Client: An arginine stands out at this site as the only contact residue on a helix, among strands and loops. The target is a GFA family protein from Cohaesibacter, possibly just one domain of it: MKEDQRERLSGTCLCGAVAFGVSGTIAGFYLCHCHRCQKASGSAHGANLFIKDGAVDWLSGQEHVKSYQLPDSNNARSFCSCCGSPLPHFHEAIGQWQIPAGSLDTPITRAPDAQIFVASRPDWSEKRDTVRCFDALPE

The starting design is a 79-residue minibinder: GVMAQVDPSKIHSLEDMANAVLALKRRYGLSNEEFADELAFLYIARQDELSQEVLKYLAEVIKLAREGKSDGEFRRVAQ

Predicted complex (target, then binder):
Amino acid sequence: MKEDQRERLSGTCLCGAVAFGVSGTIAGFYLCHCHRCQKASGSAHGANLFIKDGAVDWLSGQEHVKSYQLPDSNNARSFCSCCGSPLPHFHEAIGQWQIPAGSLDTPITRAPDAQIFVASRPDWSEKRDTVRCFDALPE
Amino acid sequence: GVMAQVDPSKIHSLEDMANAVLALKRRYGLSNEEFADELAFLYIARQDELSQEVLKYLAEVIKLAREGKSDGEFRRVAQ
Repeated sequence: MKEDQRERLSGTCLCGAVAFGVSGTIAGFYLCHCHRCQKASGSAHGANLFIKDGAVDWLSGQEHVKSYQLPDSNNARSFCSCCGSPLPHFHEAIGQWQIPAGSLDTPITRAPDAQIFVASRPDWSEKRDTVRCFDALPE
Repeated sequence: GVMAQVDPSKIHSLEDMANAVLALKRRYGLSNEEFADELAFLYIARQDELSQEVLKYLAEVIKLAREGKSDGEFRRVAQ
């Protein structure tokens, strides 16, 4: 087996109350279209890095990090109690950190490994490649 | 991943899950580390489709694989 390069990443929540660092090896980077990821993100899919053999260092604002676990499920997520922004969450059952890609301030140098559960995509997101694009607001 | 081939509708027991994942491990020649990574993916991706007992089995086997245990030990967790 080939050993993957360790990463050093950092991020913040929207309001800036929480800042964190991440170290470890990327085990996977997925765009997940399942209904739970839709609800958790408020979007067509969640975008998450999974980090093995790693740690999250809460540089500031750890007291604002809250977790929610869906009842009768292992589905869980962390967020900033001040602004609601998604934050890293440790899944003890699998020994990995789940890092919302949008919470990172440092570049992710690796493309997503896959889009998964695409059969669950909402109809409005299936044709997004054909939607008009603007560099800023439409004119 | 390899473990995307596991069909949750065919998993009715811990033995069903053990048979499914160990057959894939052998077929694709997965190292223990690769096996653990694939099982972690399976756990997260299929957590709503698998029973709590099966999810606990996966979590235990992930731990054992990272500790360098054998395929026989992975099967014994299902027994």

Consultant: That is the target's Arg36. The binder meets the site with its second and third helices. All structures and outcomes here are computational estimates, and none has been measured. Each mutant is built on the incumbent, the best design so far, and compared with it.

Client: The binder's Gln47 packs on target Asn75 and hydrogen-bonds to its backbone. How does Q47L affect the favourability of binding?

Consultant: It is predicted to go up, making this mutant the incumbent. Leucine loses the hydrogen bond but rests against both Asn74 and Asn75 of the target. The extra packing probably outweighs a bond that water can also supply.

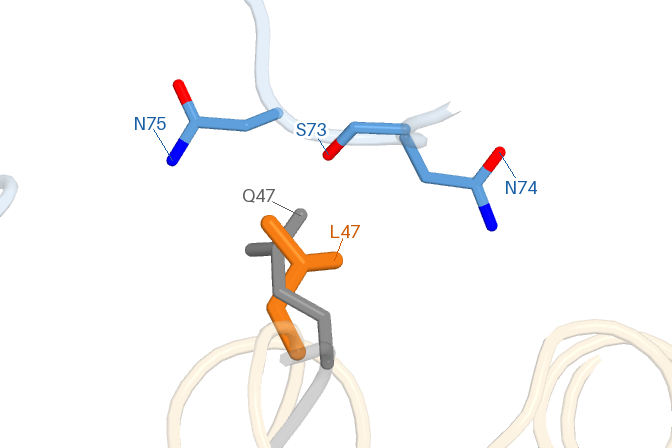
Q47L beside target Ser73, Asn74 and Asn75, with the old side chain gray, the new one orange and the target's residues blue. In every panel, a dashed line is a polar contact in that particular model; the discussion ignores those that don't recur across predictions.

Client: Binder Ile44 sits against target Phe50, His91 and Ile94. Is I44L likely to be harmful?

Consultant: No, it is predicted to be neutral, so the incumbent stays. Leucine keeps those partners, and its backbone hydrogen-bonds to target Arg36. The two isomers seem to fill this space about equally well.

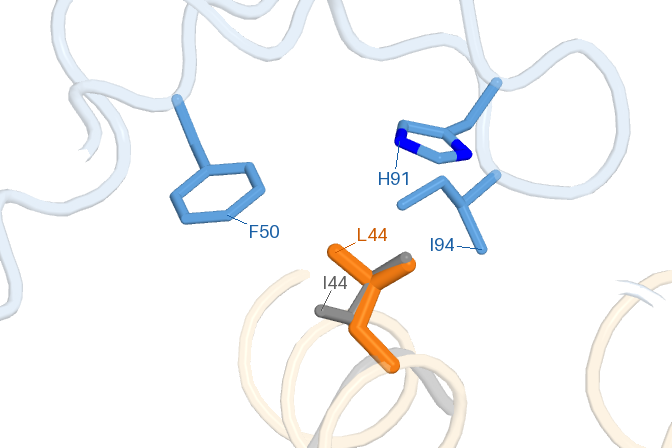
I44L with target Phe50, His91 and Ile94.

Client: Binder Ala40 touches target Ile94. Which binds more strongly, A40K or the incumbent?

Consultant: The incumbent, by a wide predicted margin. The mutant cannot be placed reliably, so its contacts are unknown. A long, charged side chain probably fits badly in this hydrophobic spot.

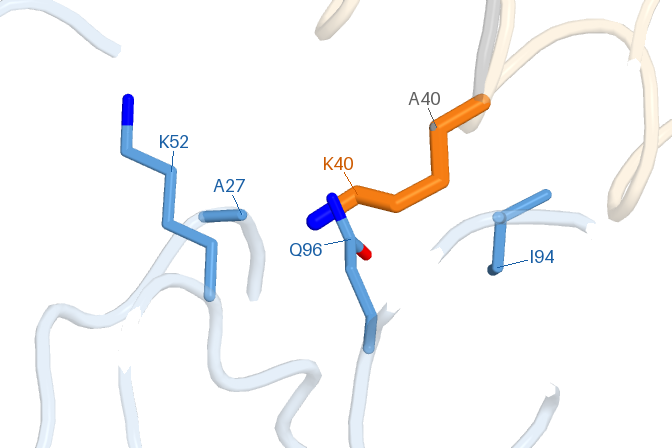
A40K laid onto the earlier design's pose, with target Ala27, Lys52, Ile94 and Gln96.

Client: On the third helix, binder Ala59 meets target Ala93. What does A59V do to binding?

Consultant: Predicted favourability drops sharply. Valine still touches Ala93, so no lost contact explains it. The gap may be too tight for anything beyond a methyl group.

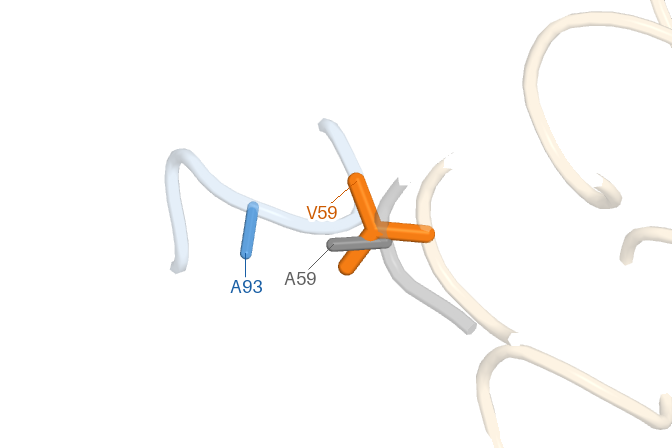
A59V facing target Ala93.

Client: Binder Glu34 only grazes target Met1, and Ala59 lies on target Ala93. Is E34W+A59L likely to hurt?

Consultant: Yes, badly, in the prediction, and no trustworthy pose emerges. Crowding at 59 would agree with the valine result, though the tryptophan may contribute.

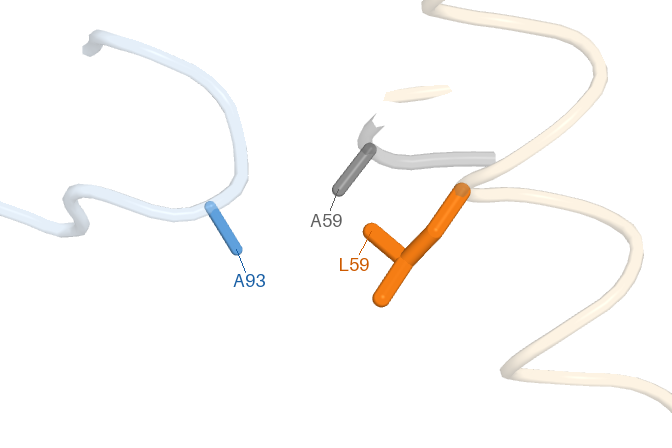
A59L facing target Ala93.

Client: Binder Asp37, on the second helix, packs on target Lys52 and forms a salt bridge with it. How does D37R rank?

Consultant: The incumbent is expected to bind far more strongly. The mutant's placement is uncertain, but putting a positive charge beside a lysine plausibly turns attraction into repulsion.

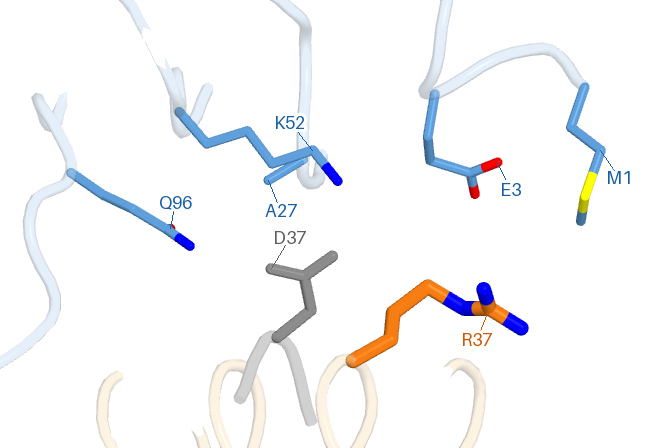
D37R with target Met1, Glu3, Ala27, Lys52 and Gln96.

Client: Binder Gly1 has no steady contact, while Tyr43 hydrogen-bonds to target Asn74 and packs on it, Ala93 and Ile94. How does G1V+Y43W affect binding?

Consultant: Computed favourability rises, and both edits enter the incumbent. Tryptophan keeps the packing without the hydrogen bond, and valine just brushes target Tyr30. Binder Ile44 loses target Ile94, and binder Glu33 nears the like-charged target Asp4. The broader ring may cover its patch better, but neither edit is tested alone.

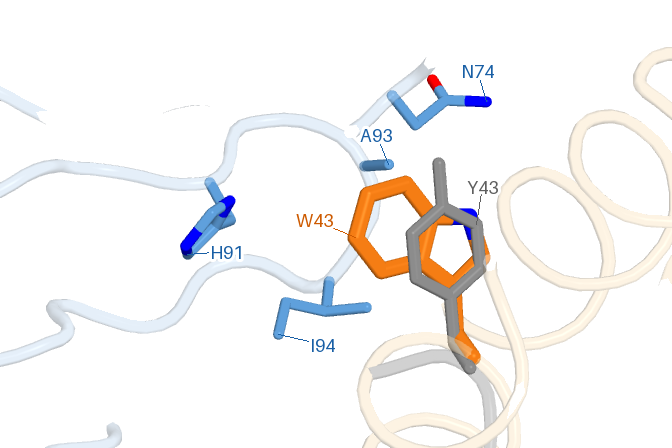
Y43W with target Asn74, His91, Ala93 and Ile94.

Client: Binder Ala40 lies against target Ile94. Is A40L likely to be harmful?

Consultant: Yes, the prediction is weaker binding. Leucine reaches target Ala27 and Phe50 instead, and the pose shifts: binder Trp43 trades target Ala93 for His91, and binder Ile44 trades target His91 for Tyr30. Since lysine also loses here, size seems to matter even without charge.

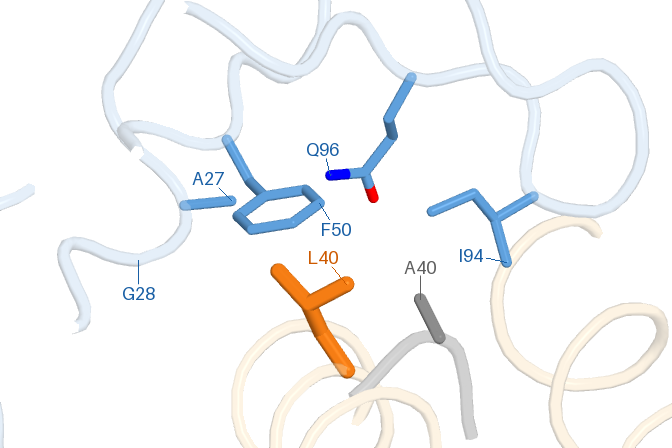
A40L with target Ala27, Phe50, Ile94 and Gln96.

Client: Binder Phe41 packs on target Tyr30. Binder Gln52, on the third helix, hydrogen-bonds to target Asn74 and the backbone of Asp72. Which is stronger, F41I+Q52L or the incumbent?

Consultant: The incumbent is predicted to be much stronger. Isoleucine still meets Tyr30, but leucine cannot form those bonds and hardly reaches Asn74. Their loss is a plausible cause, as is removing the aromatic ring.

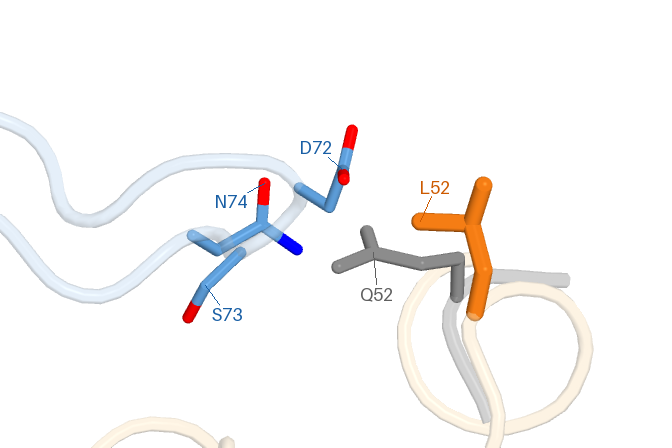
Q52L beside target Asp72, Ser73 and Asn74.

Client: Binder Asp48 packs on target Arg36 and makes a salt bridge to it, and binder Arg66 hydrogen-bonds to the backbone of target Ile94. What happens with D48S+R66E?

Consultant: Predicted favourability falls steeply, with no dependable pose. Serine lacks the charge to pair with arginine, and glutamate cannot donate to a backbone carbonyl. Either could matter.

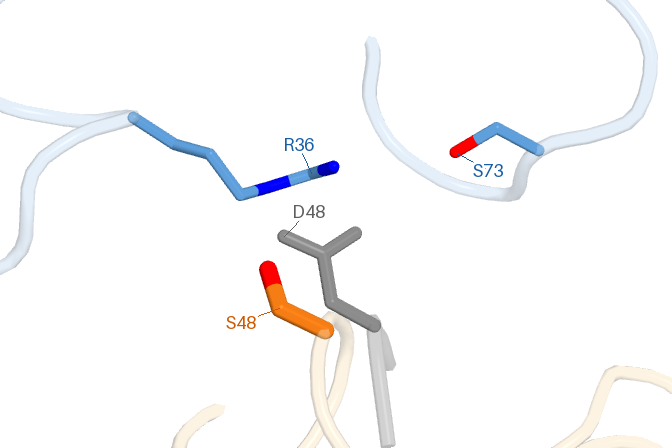
D48S with target Arg36 and Ser73.

Client: Binder Arg46 skims target Phe117, and Leu47 now packs on target Arg36, Asn74 and Asn75. Is R46K+L47Q likely to do harm?

Consultant: Yes, the computed loss is large. Lysine remains marginal at Phe117, while glutamine regains its bond to the Asn75 backbone but leaves Arg36. This fits the earlier preference for leucine, although the lysine's share is unknown.

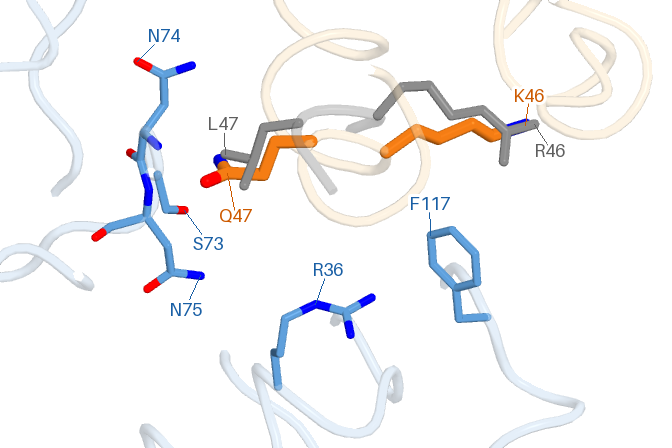
R46K+L47Q with target Arg36, Asn74, Asn75 and Phe117.

Client: Binder Asp37 pairs with target Lys52, and binder Ala45 touches target Phe117. Where does D37E+A45S rank?

Consultant: Below the incumbent in predicted strength. The salt bridge and the Phe117 contact both survive, so the contacts offer little explanation. Glutamate's extra flexibility, or a hydroxyl against an aromatic ring, might carry a cost.

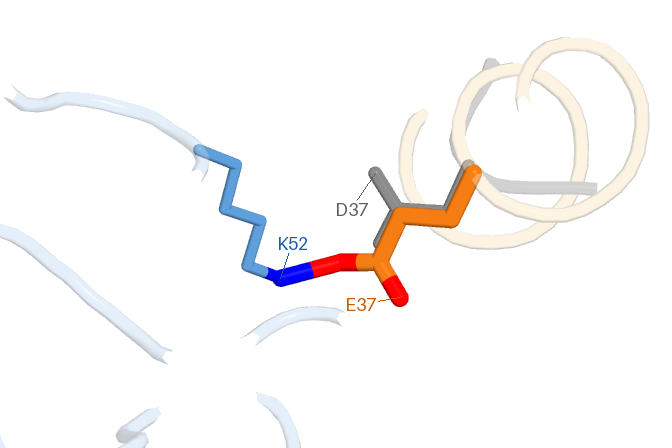
D37E facing target Lys52.

Client: Take that same Asp37 salt bridge, along with binder Gln52's bonds to target Asp72 and Asn74. How does D37N+Q52N affect binding?

Consultant: It is predicted to become less favourable. Asn37 touches target Lys52 without the charge pairing, and the shorter Asn52 scarcely reaches target Asn74. Charge and reach may both count.

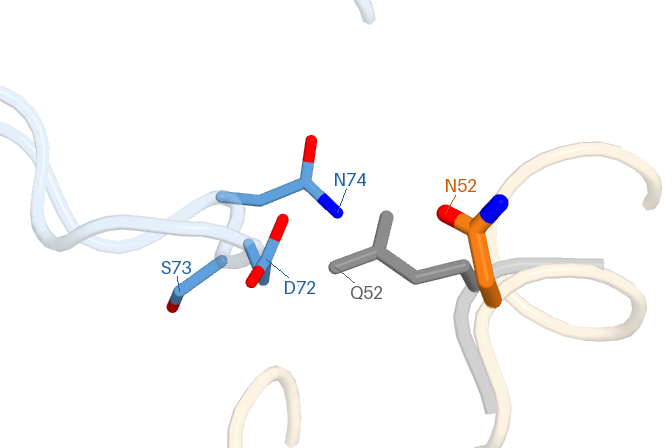
Q52N beside target Asp72, Ser73 and Asn74.

Client: Binder Ala59 still faces target Ala93. Is A59F likely to be harmful?

Consultant: Yes, severely so by prediction, and the complex cannot be modelled with confidence. There is probably no room for a ring.

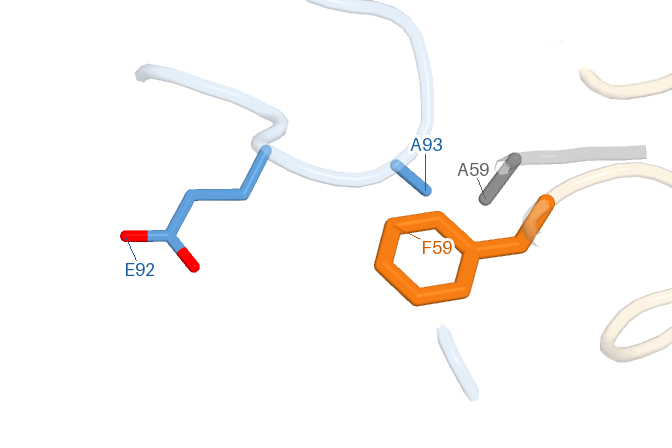
A59F with target Glu92 and Ala93.

Client: At that same contact with target Ala93, how does A59I rank against the incumbent?

Consultant: The incumbent appears far stronger in the model. Isoleucine touches Ala93, but binder Ile62 comes away from target Ile94, despite added packing elsewhere. Bulk at 59 may prop the third helix off the target, which would fit every replacement tried there.

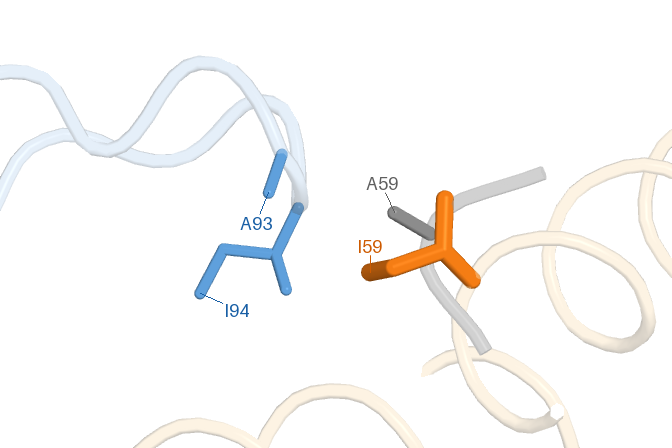
A59I with target Ala93 and Ile94.

Client: Binder Asp48 pairs with target Arg36, and binder Ile62 rests on target Ile94. What does D48Y+I62L do to binding?

Consultant: Expected favourability goes down a long way. Tyrosine packs on target Cys34, Arg36 and Asn75 and hydrogen-bonds to Asn75, while leucine keeps Ile94. The new contacts may not repay the lost salt bridge, though the edit at 62 could also be responsible.

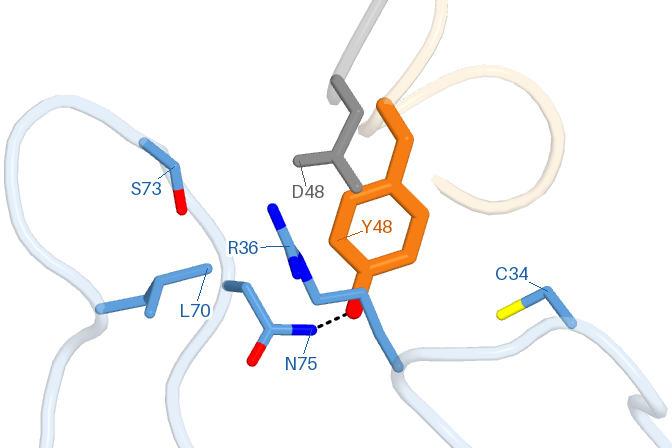
D48Y with target Cys34, Arg36, Leu70, Ser73 and Asn75.

Client: Binder Ile44 packs on target Phe50 and His91, with a backbone bond to Arg36. Binder Leu47 covers target Arg36, Asn74 and Asn75. Is I44Q+L47Q likely to hurt?

Consultant: Yes, a large loss is predicted. Gln44 keeps the backbone bond and Phe50 but loses His91, and Gln47 loses Asn75. Polar amides probably pay a price for leaving water that this packing does not repay.

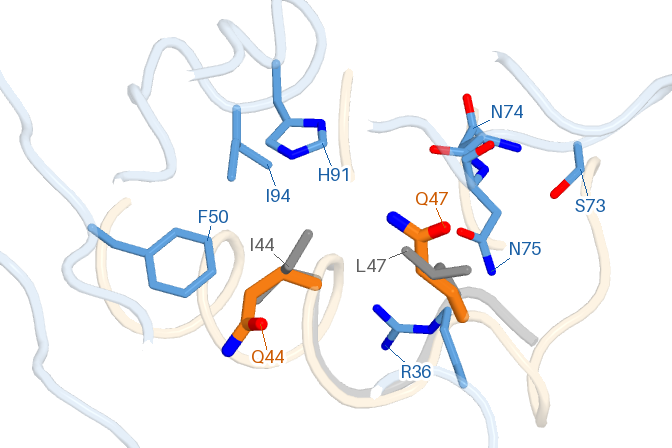
I44Q+L47Q with target Arg36, Phe50, Asn74, Asn75 and His91.

Client: Binder Arg66 hydrogen-bonds to the backbone of target Ile94. Which is stronger, R66A or the incumbent?

Consultant: The incumbent is computed to be stronger. Alanine makes no lasting contact, and this single edit suggests that the arginine's bond helps hold the third helix in place.

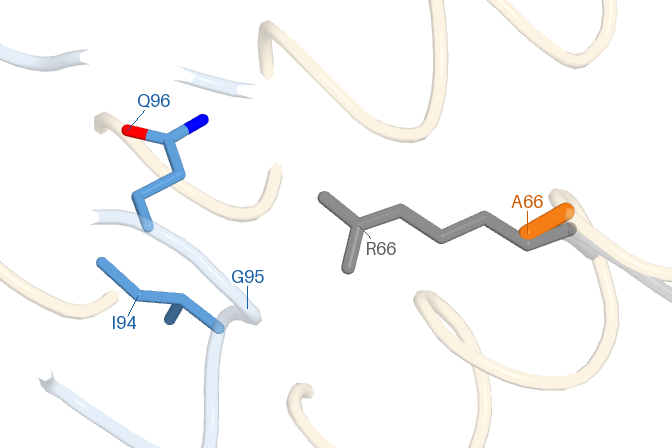
R66A with target Ile94, Gly95 and Gln96.

Client: Binder Ile44 meets target Phe50 and His91 and bonds to Arg36 through its backbone, while binder Ala45 touches target Phe117. How does I44F+A45Y affect binding?

Consultant: Predicted favourability goes up, and both edits are carried forward. Phenylalanine keeps the old contacts and adds packing on target Arg36 and Gln98. Tyrosine leaves Phe117 for target Tyr30, Cys32 and Ile116. The rings seem to fill space that the smaller side chains leave empty, though their contributions cannot be separated.

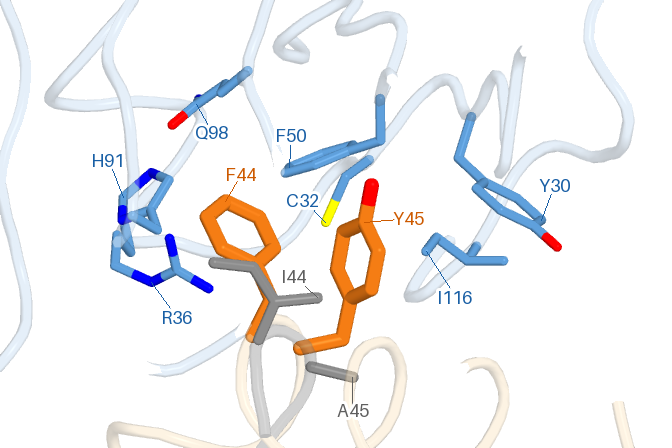
I44F+A45Y with target Tyr30, Cys32, Arg36, Phe50, His91, Gln98 and Ile116.

Client: Which design comes out best overall?

Consultant: That one, carrying G1V+Y43W+I44F+A45Y+Q47L. It is predicted to bind far better than the start, with a confidently modelled interface. Its sequence is: VVMAQVDPSKIHSLEDMANAVLALKRRYGLSNEEFADELAFLWFYRLDELSQEVLKYLAEVIKLAREGKSDGEFRRVAQ

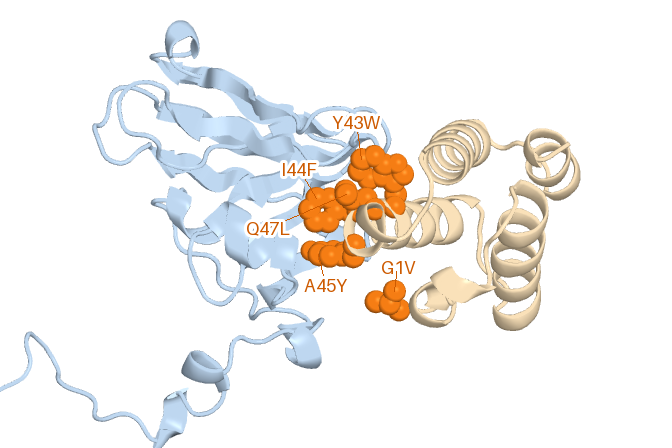
The whole final complex, with the target pale blue, the binder pale orange and side chains that differ from the start as orange spheres.

Client: So what does this target want from a binder?

Consultant: The predictions favor large, mostly hydrophobic side chains along the second helix. Binder Trp43 covers target Asn74, Ala93 and Ile94, Phe44 meets target Phe50 and His91, and Phe41 and Tyr45 meet target Tyr30. The evidence for these rings comes from paired edits, whereas Leu47, against target Asn74 and Asn75, wins on its own.

Around that core, they favor keeping the binder's acids, Glu33 and Asp37 for target Lys52 and Asp48 for target Arg36. On the third helix they favor long hydrogen-bond donors, Gln52 toward target Asn74 and Arg66 toward the target's Ile94 backbone, with Ile62 packing on Ile94.

They also favor alanine at binder positions 40 and 59, where every larger residue tried fares worse. By these predictions, avoid bulk there, positive charge at 37, loss of the acid at 48, and glutamine at 44 or 47.